The target, an archaeal protein containing the ligand-binding domain of AsnC/Lrp transcription regulators: MVIGVTMINVVPGEERSVYNELMKIGGVREVFHVFGEYDFIAIIDVGGLTDINRAVDTVREIEGVTATKTIIGAEL

The starting design, an 83-residue minibinder: DEEDEEDEVYRIKFKVGGEEEELVLEGNTITLTYPEEGREEVMRVTDEDLERIRRFFRILARVFPEPANYKEFDGDDVIVIKR

The two are predicted to dock like this:
């Protein structure tokens, strides 16, 4: 089991579009709208490290995403 | 005449590229601290979402009790792998 916490910034005005794209990503369990240095926190729950890397890359490729920071916990 | 729980502080310590960082949830505030730079990034959570995000911080604290076996990745991503 691999759990990722991704903090996400977006272009102002693109929040709704990015939120919708985040919810389409396989393994994304929750998306929280937060206020401050980041706009969203996404919780990603997947089966392996290859899958989490793909999910994080997909997040970074969403049009309107300007920055991400991901913290990954894995229990082997 | 409030029933006060002790303020719960969830603190997760990890390393990114050899630098220590902390992710802290206190009340409705999430703080990502970069001690070597003396810098913080602060986020607030709505009261409505607080219990859900607190549950995830508690899960994260179980997965990251201390970094025991980890691999560094490029950039800001942090991997903590328990063997």
């Amino acid at each position: 089991m691999v759990i990722g916490v991704t903090m996400i910034n977006v272009v102002p005005g693109e929040e709704r579009s990015v939120y919708n794209e985040l919810m389409k990503i396989g393994g994304v369990r929750e998306v929280f709208h937060v206020f401050g240095e980041y706009d969203f926190i996404a919780i990603i729950d997947v089966g392996g490290l290859t899958d989490i890397n793909r999910a994080v890359d997909t997040v970074r490729e969403i049009e309107g995403v300007t920055a991400t920071k991901t913290i990954i916990g894995a229990e082997l | 005449d409030e029933e006060d729980e002790e303020d719960e502080v969830y603190r997760i310590k990890f390393k990114v590229g050899g630098e220590e960082e902390e992710l802290v949830l206190e009340g409705n505030t999430i703080t990502l601290t970069y001690p070597e730079e003396g810098r913080e990034e602060v986020m607030r959570v709505t009261d409505e979402d607080l219990e859900r995000i607190r549950r995830f911080f508690r899960i994260l604290a179980r997965v990251f009790p201390e970094p025991a076996n980890y691999k560094e990745f490029d950039g800001d991503d942090v991997i903590v792998i328990k063997r």

The site centers on the target's β-sheet. The binder's helix lies across target Val5, Phe32 and Ile43. Binder strand 6 pairs with the target backbone from Thr70 to Ala74, while strand 4 hydrogen-bonds to the target loop at Phe35 and Glu37. All structures are computed, and every verdict on binding is a prediction from a modeled interface, not a measurement. Each candidate swaps binder residues in the incumbent, the best design so far.

Candidate 1 changes Glu21 to His, Leu23 to Ala and Ile53 to Val. Glu21 forms a salt bridge with target Lys69, and the other two touch target Ile71 and Phe32, respectively. The candidate ranks lower and is dropped. Val53 still reaches its partner, but His21 and Ala23 do not, so the lost charge pair and nonpolar contact are the likely costs.

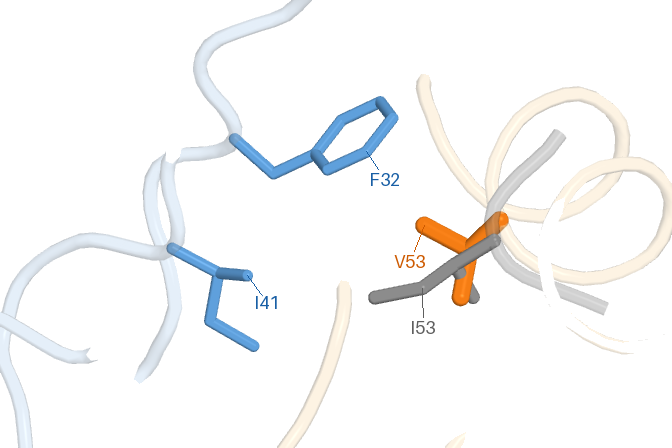
Binder Ile53 to Val near target Phe32 and Ile41, with the old side chain gray, the new one orange and target residues blue. Each close-up shows one of several predicted models, with close polar atoms joined by dashes; the text follows the consensus of the predictions, so the two can differ.

Candidate 2 swaps Phe56 to Tyr and Val80 to Ile. Phe56, on the helix, rests against target Glu30, Phe32 and Ile43; Val80 pairs with the backbone of target Ile72 and Ala74. The swaps are predicted to boost binding and are kept. Tyr56 retains the ring's contacts, reaches target Arg29 and hydrogen-bonds to target Glu30, while Ile80 leans on target Ile72. Either could supply the gain.

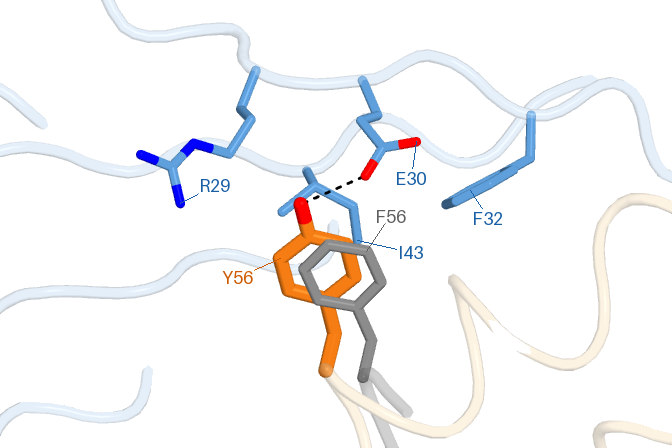
Binder Phe56 to Tyr among target Arg29, Glu30, Phe32 and Ile43.

Candidate 3 changes Asp1 to Gly, Ile59 to Arg and Asp77 to Asn. Asp1 has no lasting partner, Ile59 grazes target Met1, and Asp77 sits loosely near target Thr70. This better predicted binder becomes the incumbent. Arg59 lies against target Ile3 and forms a salt bridge with target Asp45, plausibly suiting its long chain and charged tip. Asn77 hydrogen-bonds to target Thr70, so credit may be shared.

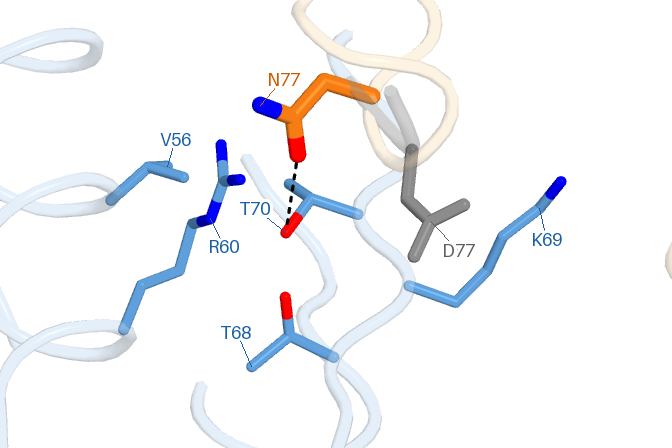
Binder Asp77 to Asn near target Arg60, Thr68 and Thr70.

Candidate 4 combines Glu41 to Ile, Val42 to Leu and Arg59 to Lys. Glu41 hydrogen-bonds to target Tyr38 near the like-charged target Glu37, whose backbone pairs with Val42; Arg59 bridges to target Asp45. The set is expected to hurt. The backbone bond survives, but the side-chain hydrogen bond and salt bridge go, perhaps outweighing any relief of charge repulsion.

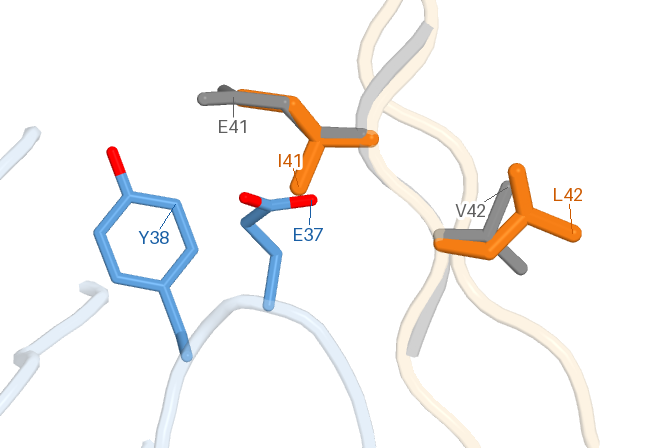
Binder Glu41 to Ile and Val42 to Leu beside target Glu37 and Tyr38.

Candidate 5 makes Arg59 to Lys, Asn77 to Asp and Ile80 to Leu, at positions engaging target Asp45, Thr70 and the Ile72 and Ala74 backbone, respectively. It ranks about level, and the incumbent stays. Lys59 again lacks the salt bridge, but Asp77 gains one with target Arg60, possibly compensating. Leu80 preserves the strand pairing.

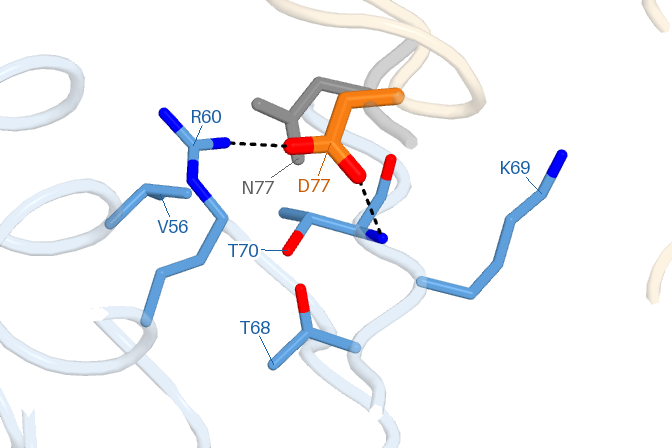
Binder Asn77 to Asp near target Arg60, Thr68 and Thr70.

Candidate 6 swaps Ile30 to Val, Thr46 to Glu and Val63 to Ala. Ile30 only brushes target Ile41, Thr46 touches target Phe35, and Val63 meets target Gly73. It scores above the incumbent and replaces it. Glu46 keeps the same partner, Ala63 touches target Glu75, and binder Val30, Met43 and Ile53 all settle against target Ile41. Smaller side chains may let the surfaces fit more closely. Binder Tyr56 loses its hydrogen bond, which suggests that bond is dispensable.

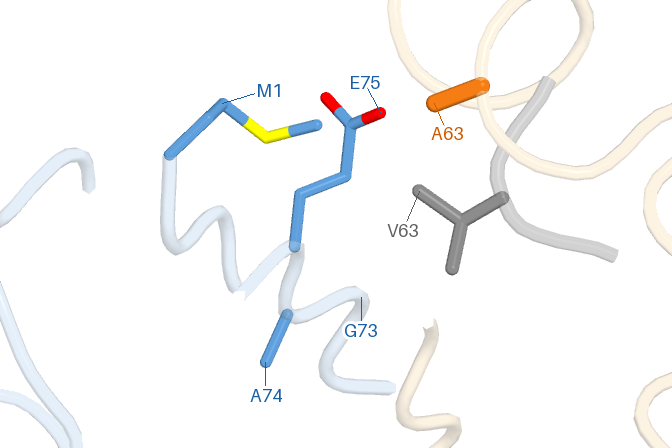
Binder Val63 to Ala near target Met1, Gly73, Ala74 and Glu75.

Candidate 7 changes Asp49 to Asn, Lys71 to Ala and Lys82 to Pro. Asp49 touches target Phe32, and Lys71 makes no consistent contact. Lys82 pairs with the backbone of target Ala74 and Leu76 and forms a salt bridge with target Glu75. The swaps are predicted to diminish binding. Pro82 touches target Ala74 but makes none of those bonds; having neither a backbone NH nor a charge, it is the likeliest cause.

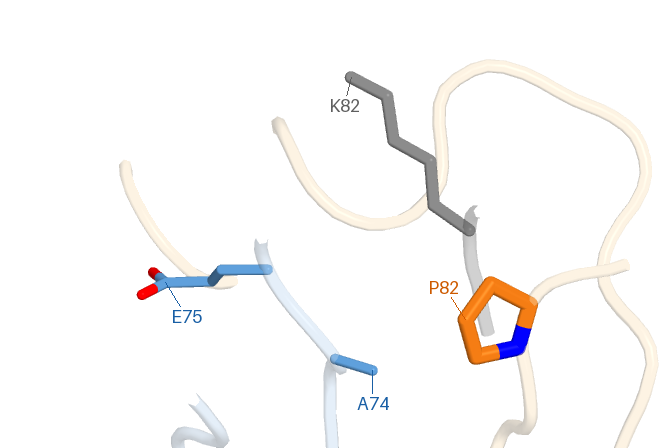
Binder Lys82 to Pro beside target Ala74 and Glu75.

Candidate 8 pairs Pro35 to Tyr, in a loop that does not engage the target, with Asp49 to Asn, next to target Phe32. Predicted binding is essentially unchanged, and neither swap is kept. Tyr35 finds no partner and Asn49 keeps the contact, so the charge at position 49 seems unnecessary.

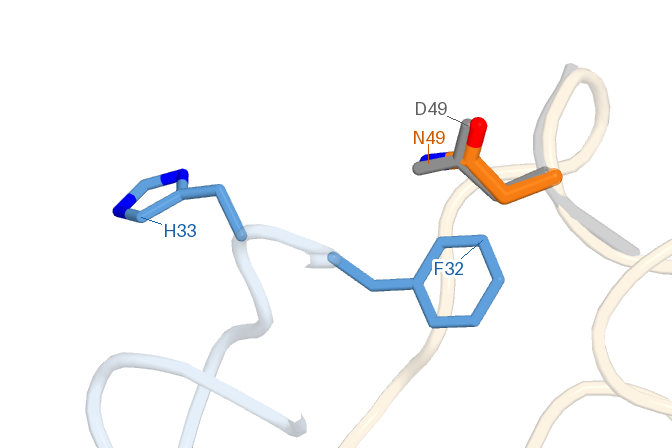
Binder Asp49 to Asn beside target Phe32 and His33.

Candidate 9 carries only Asp49 to Asn and Lys82 to Pro, replacing the neighbors of target Phe32 and of target Ala74 through Leu76. It scores below the incumbent. Pro82 touches target Ala74 and Leu76, but the backbone bonds and salt bridge again disappear. Since Asn49 appears harmless in candidate 8, the evidence points to proline.

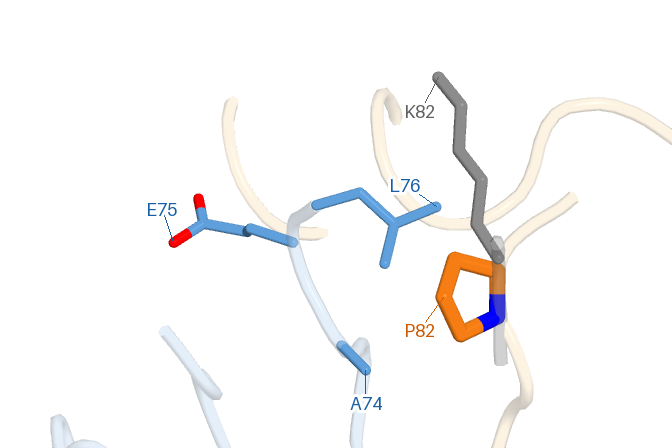
Binder Lys82 to Pro beside target Ala74, Glu75 and Leu76.

Candidate 10 swaps Leu32 to Tyr, Arg52 to Ile and Tyr56 to Lys. Leu32 touches target Lys69, Arg52 bridges to target Glu30, and Tyr56 covers target Ile3 and Ile43. The result is a poorer predicted binder. Tyr32 adds contacts with target Met7 and Ile71, and Lys56 takes over the salt bridge but leaves target Ile3. Relocating the charge probably does not repay the loss of a ring over nonpolar surface.

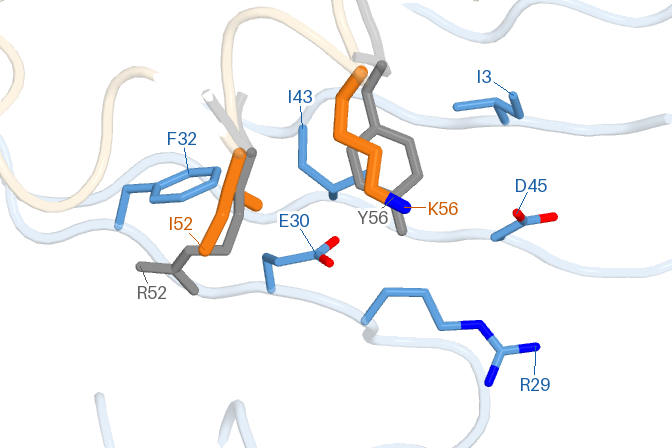
Binder Tyr56 to Lys and Arg52 to Ile near target Ile3, Glu30, Phe32 and Ile43.

Candidate 11 reverts Glu46 to Thr, Ala63 to Val and Asn77 to Asp. Glu46 and Ala63 touch target Phe35 and Glu75, while Asn77 now only skims the target. The reversions are expected to hurt. Asp77 gains bonds to target Arg60, Thr68 and Thr70, yet Thr46 nearly leaves its partner, Val63 returns to target Gly73, and binder Leu23 and Leu60 lose nonpolar contacts. The looser fit may outweigh the polar gains.

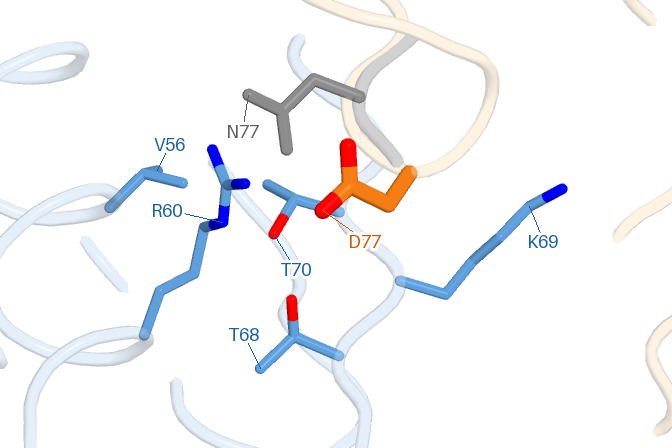
Binder Asn77 to Asp with target Val56, Arg60, Thr68 and Thr70.

Candidate 12 changes Phe14 to Ile, Ile79 to Phe and Ile80 to Met. The first two touch target Ile71 and Ile72, and Ile80 joins the strand pairing. It scores about even with the incumbent, which remains. Those interactions persist, while Phe79 adds target Leu49 and Met80 adds target Gly73. These positions seem to tolerate varied hydrophobic shapes.

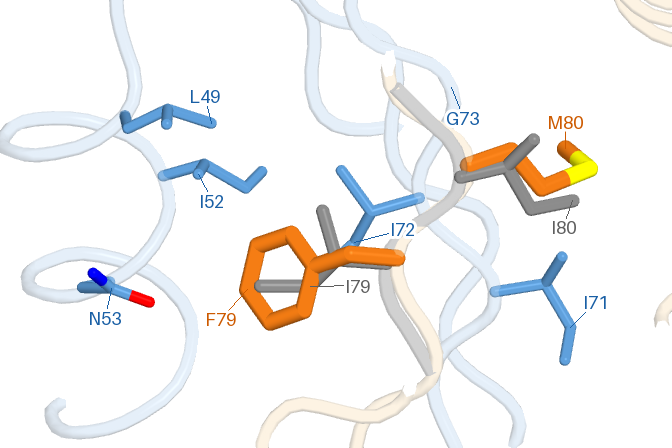
Binder Ile80 to Met and Ile79 to Phe near target Leu49, Ile72 and Gly73.

Candidate 13 makes Val42 to Ile, Arg52 to Ser and Ile53 to Tyr. Val42 pairs with the backbone of target Glu37, Arg52 bridges to target Glu30, and Ile53 sits against target Phe32 and Ile41. It ranks far lower. Ile42 keeps its backbone bond, but Ser52 loses the salt bridge. Tyr53 retains both neighbors, though its bulk may pry the surfaces apart, since binder Leu23, Val30 and Phe57 all lose contacts.

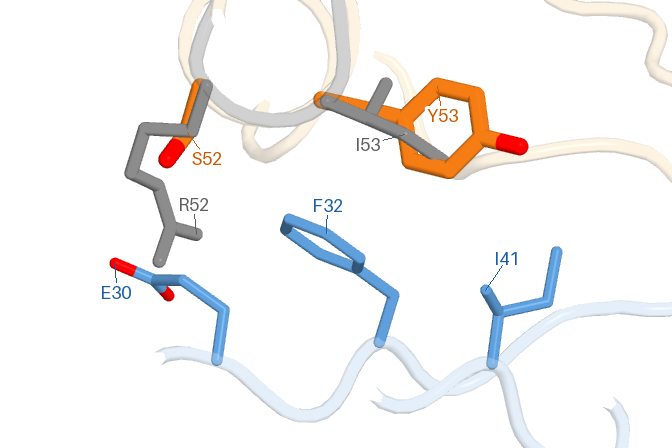
Binder Ile53 to Tyr and Arg52 to Ser near target Glu30, Phe32 and Ile41.

Candidate 14 swaps Asp49 to Phe, beside target Phe32, and Tyr56 to Leu, over target Ile3 and Ile43. Together they are predicted to diminish binding sharply. Phe49 gains no new partner, Leu56 reaches only target Ile43, and binder Ile53, Phe57 and Arg59 lose contacts. Added bulk at 49, shorter reach at 56, or both may unseat the helix.

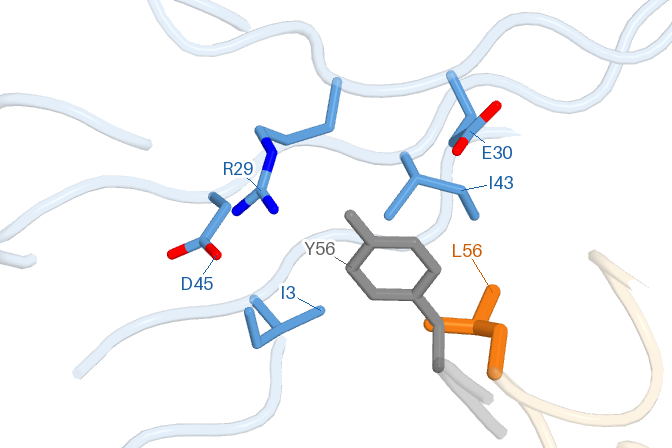
Binder Tyr56 to Leu near target Ile3, Glu30 and Ile43.

Candidate 15 changes Phe14 to Ser and Glu21 to Val. Phe14 covers target Ile71, and Glu21 pairs with the charge of target Lys69. This design scores below the incumbent. Both new residues merely graze target Ile71, and the salt bridge is gone. As in candidate 1, charge pairing and nonpolar cover vanish together, so either could be responsible.

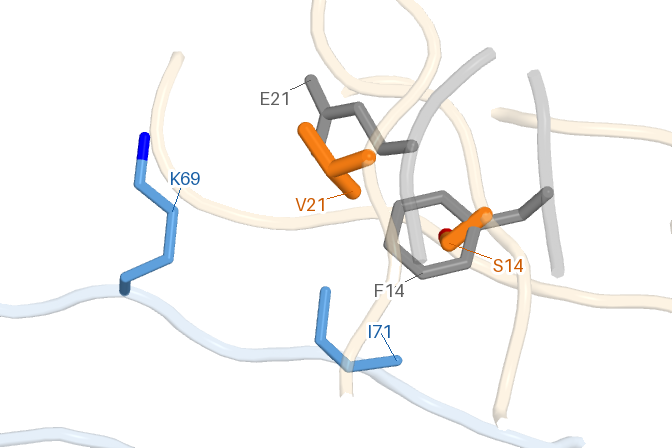
Binder Phe14 to Ser and Glu21 to Val beside target Lys69 and Ile71.

Candidate 16 combines Val30 to Phe, Asn77 to Ala and Val78 to His. Val30 touches target Ile41, Asn77 lies loosely by target Thr70, and Val78 rests on target Ile71 within the strand pairing. It is a much poorer predicted binder. Phe30 reaches target Val5 as binder Leu23 loses it, suggesting crowding, and Ala77 stays marginal. His78 keeps the backbone bonds but trades its nonpolar contact for a hydrogen bond to target Lys69, perhaps a further cost.

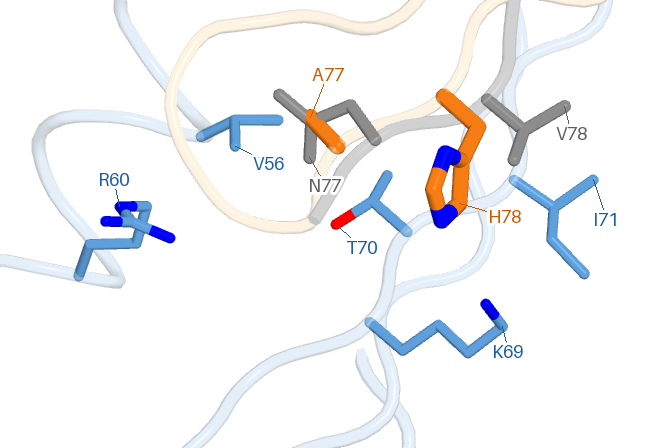
Binder Val78 to His and Asn77 to Ala near target Lys69, Thr70 and Ile71.

The best design is candidate 6, a far better predicted binder than the start. It carries Asp1 to Gly, Ile30 to Val, Thr46 to Glu, Phe56 to Tyr, Ile59 to Arg, Val63 to Ala, Asp77 to Asn and Val80 to Ile.

Its sequence: GEEDEEDEVYRIKFKVGGEEEELVLEGNTVTLTYPEEGREEVMRVEDEDLERIRRYFRRLARAFPEPANYKEFDGDNVIIIKR

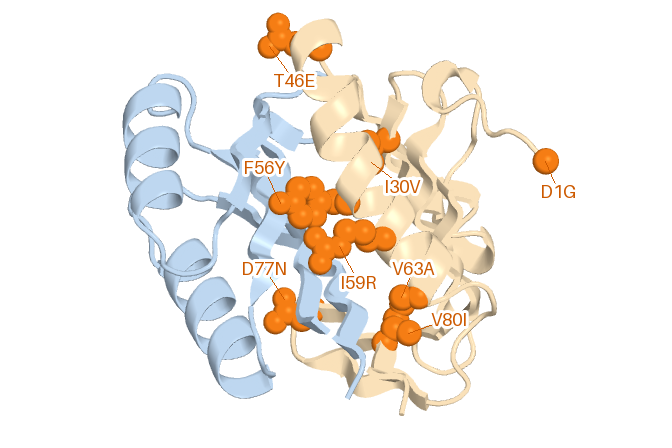
The final complex, with the target pale blue, the binder pale orange and side chains that differ from the start as orange spheres.

The predictions favor a binder that pairs with the target's backbone through positions 42, 44, 78, 80 and 82 and fits closely over its nonpolar sheet. That means compact side chains at binder 30, 53 and 63, an aromatic ring at 56, and hydrophobic residues at 14, 23 and 78 around target Ile71. Binder Glu21, Arg52, Arg59 and Lys82 complement the charges of target Lys69, Glu30, Asp45 and Glu75, respectively. Because the swaps come in groups, these preferences are inferences, but the predictions argue against proline at binder 82, large rings at 30 or 53, and giving up nonpolar contact for extra polar bonds.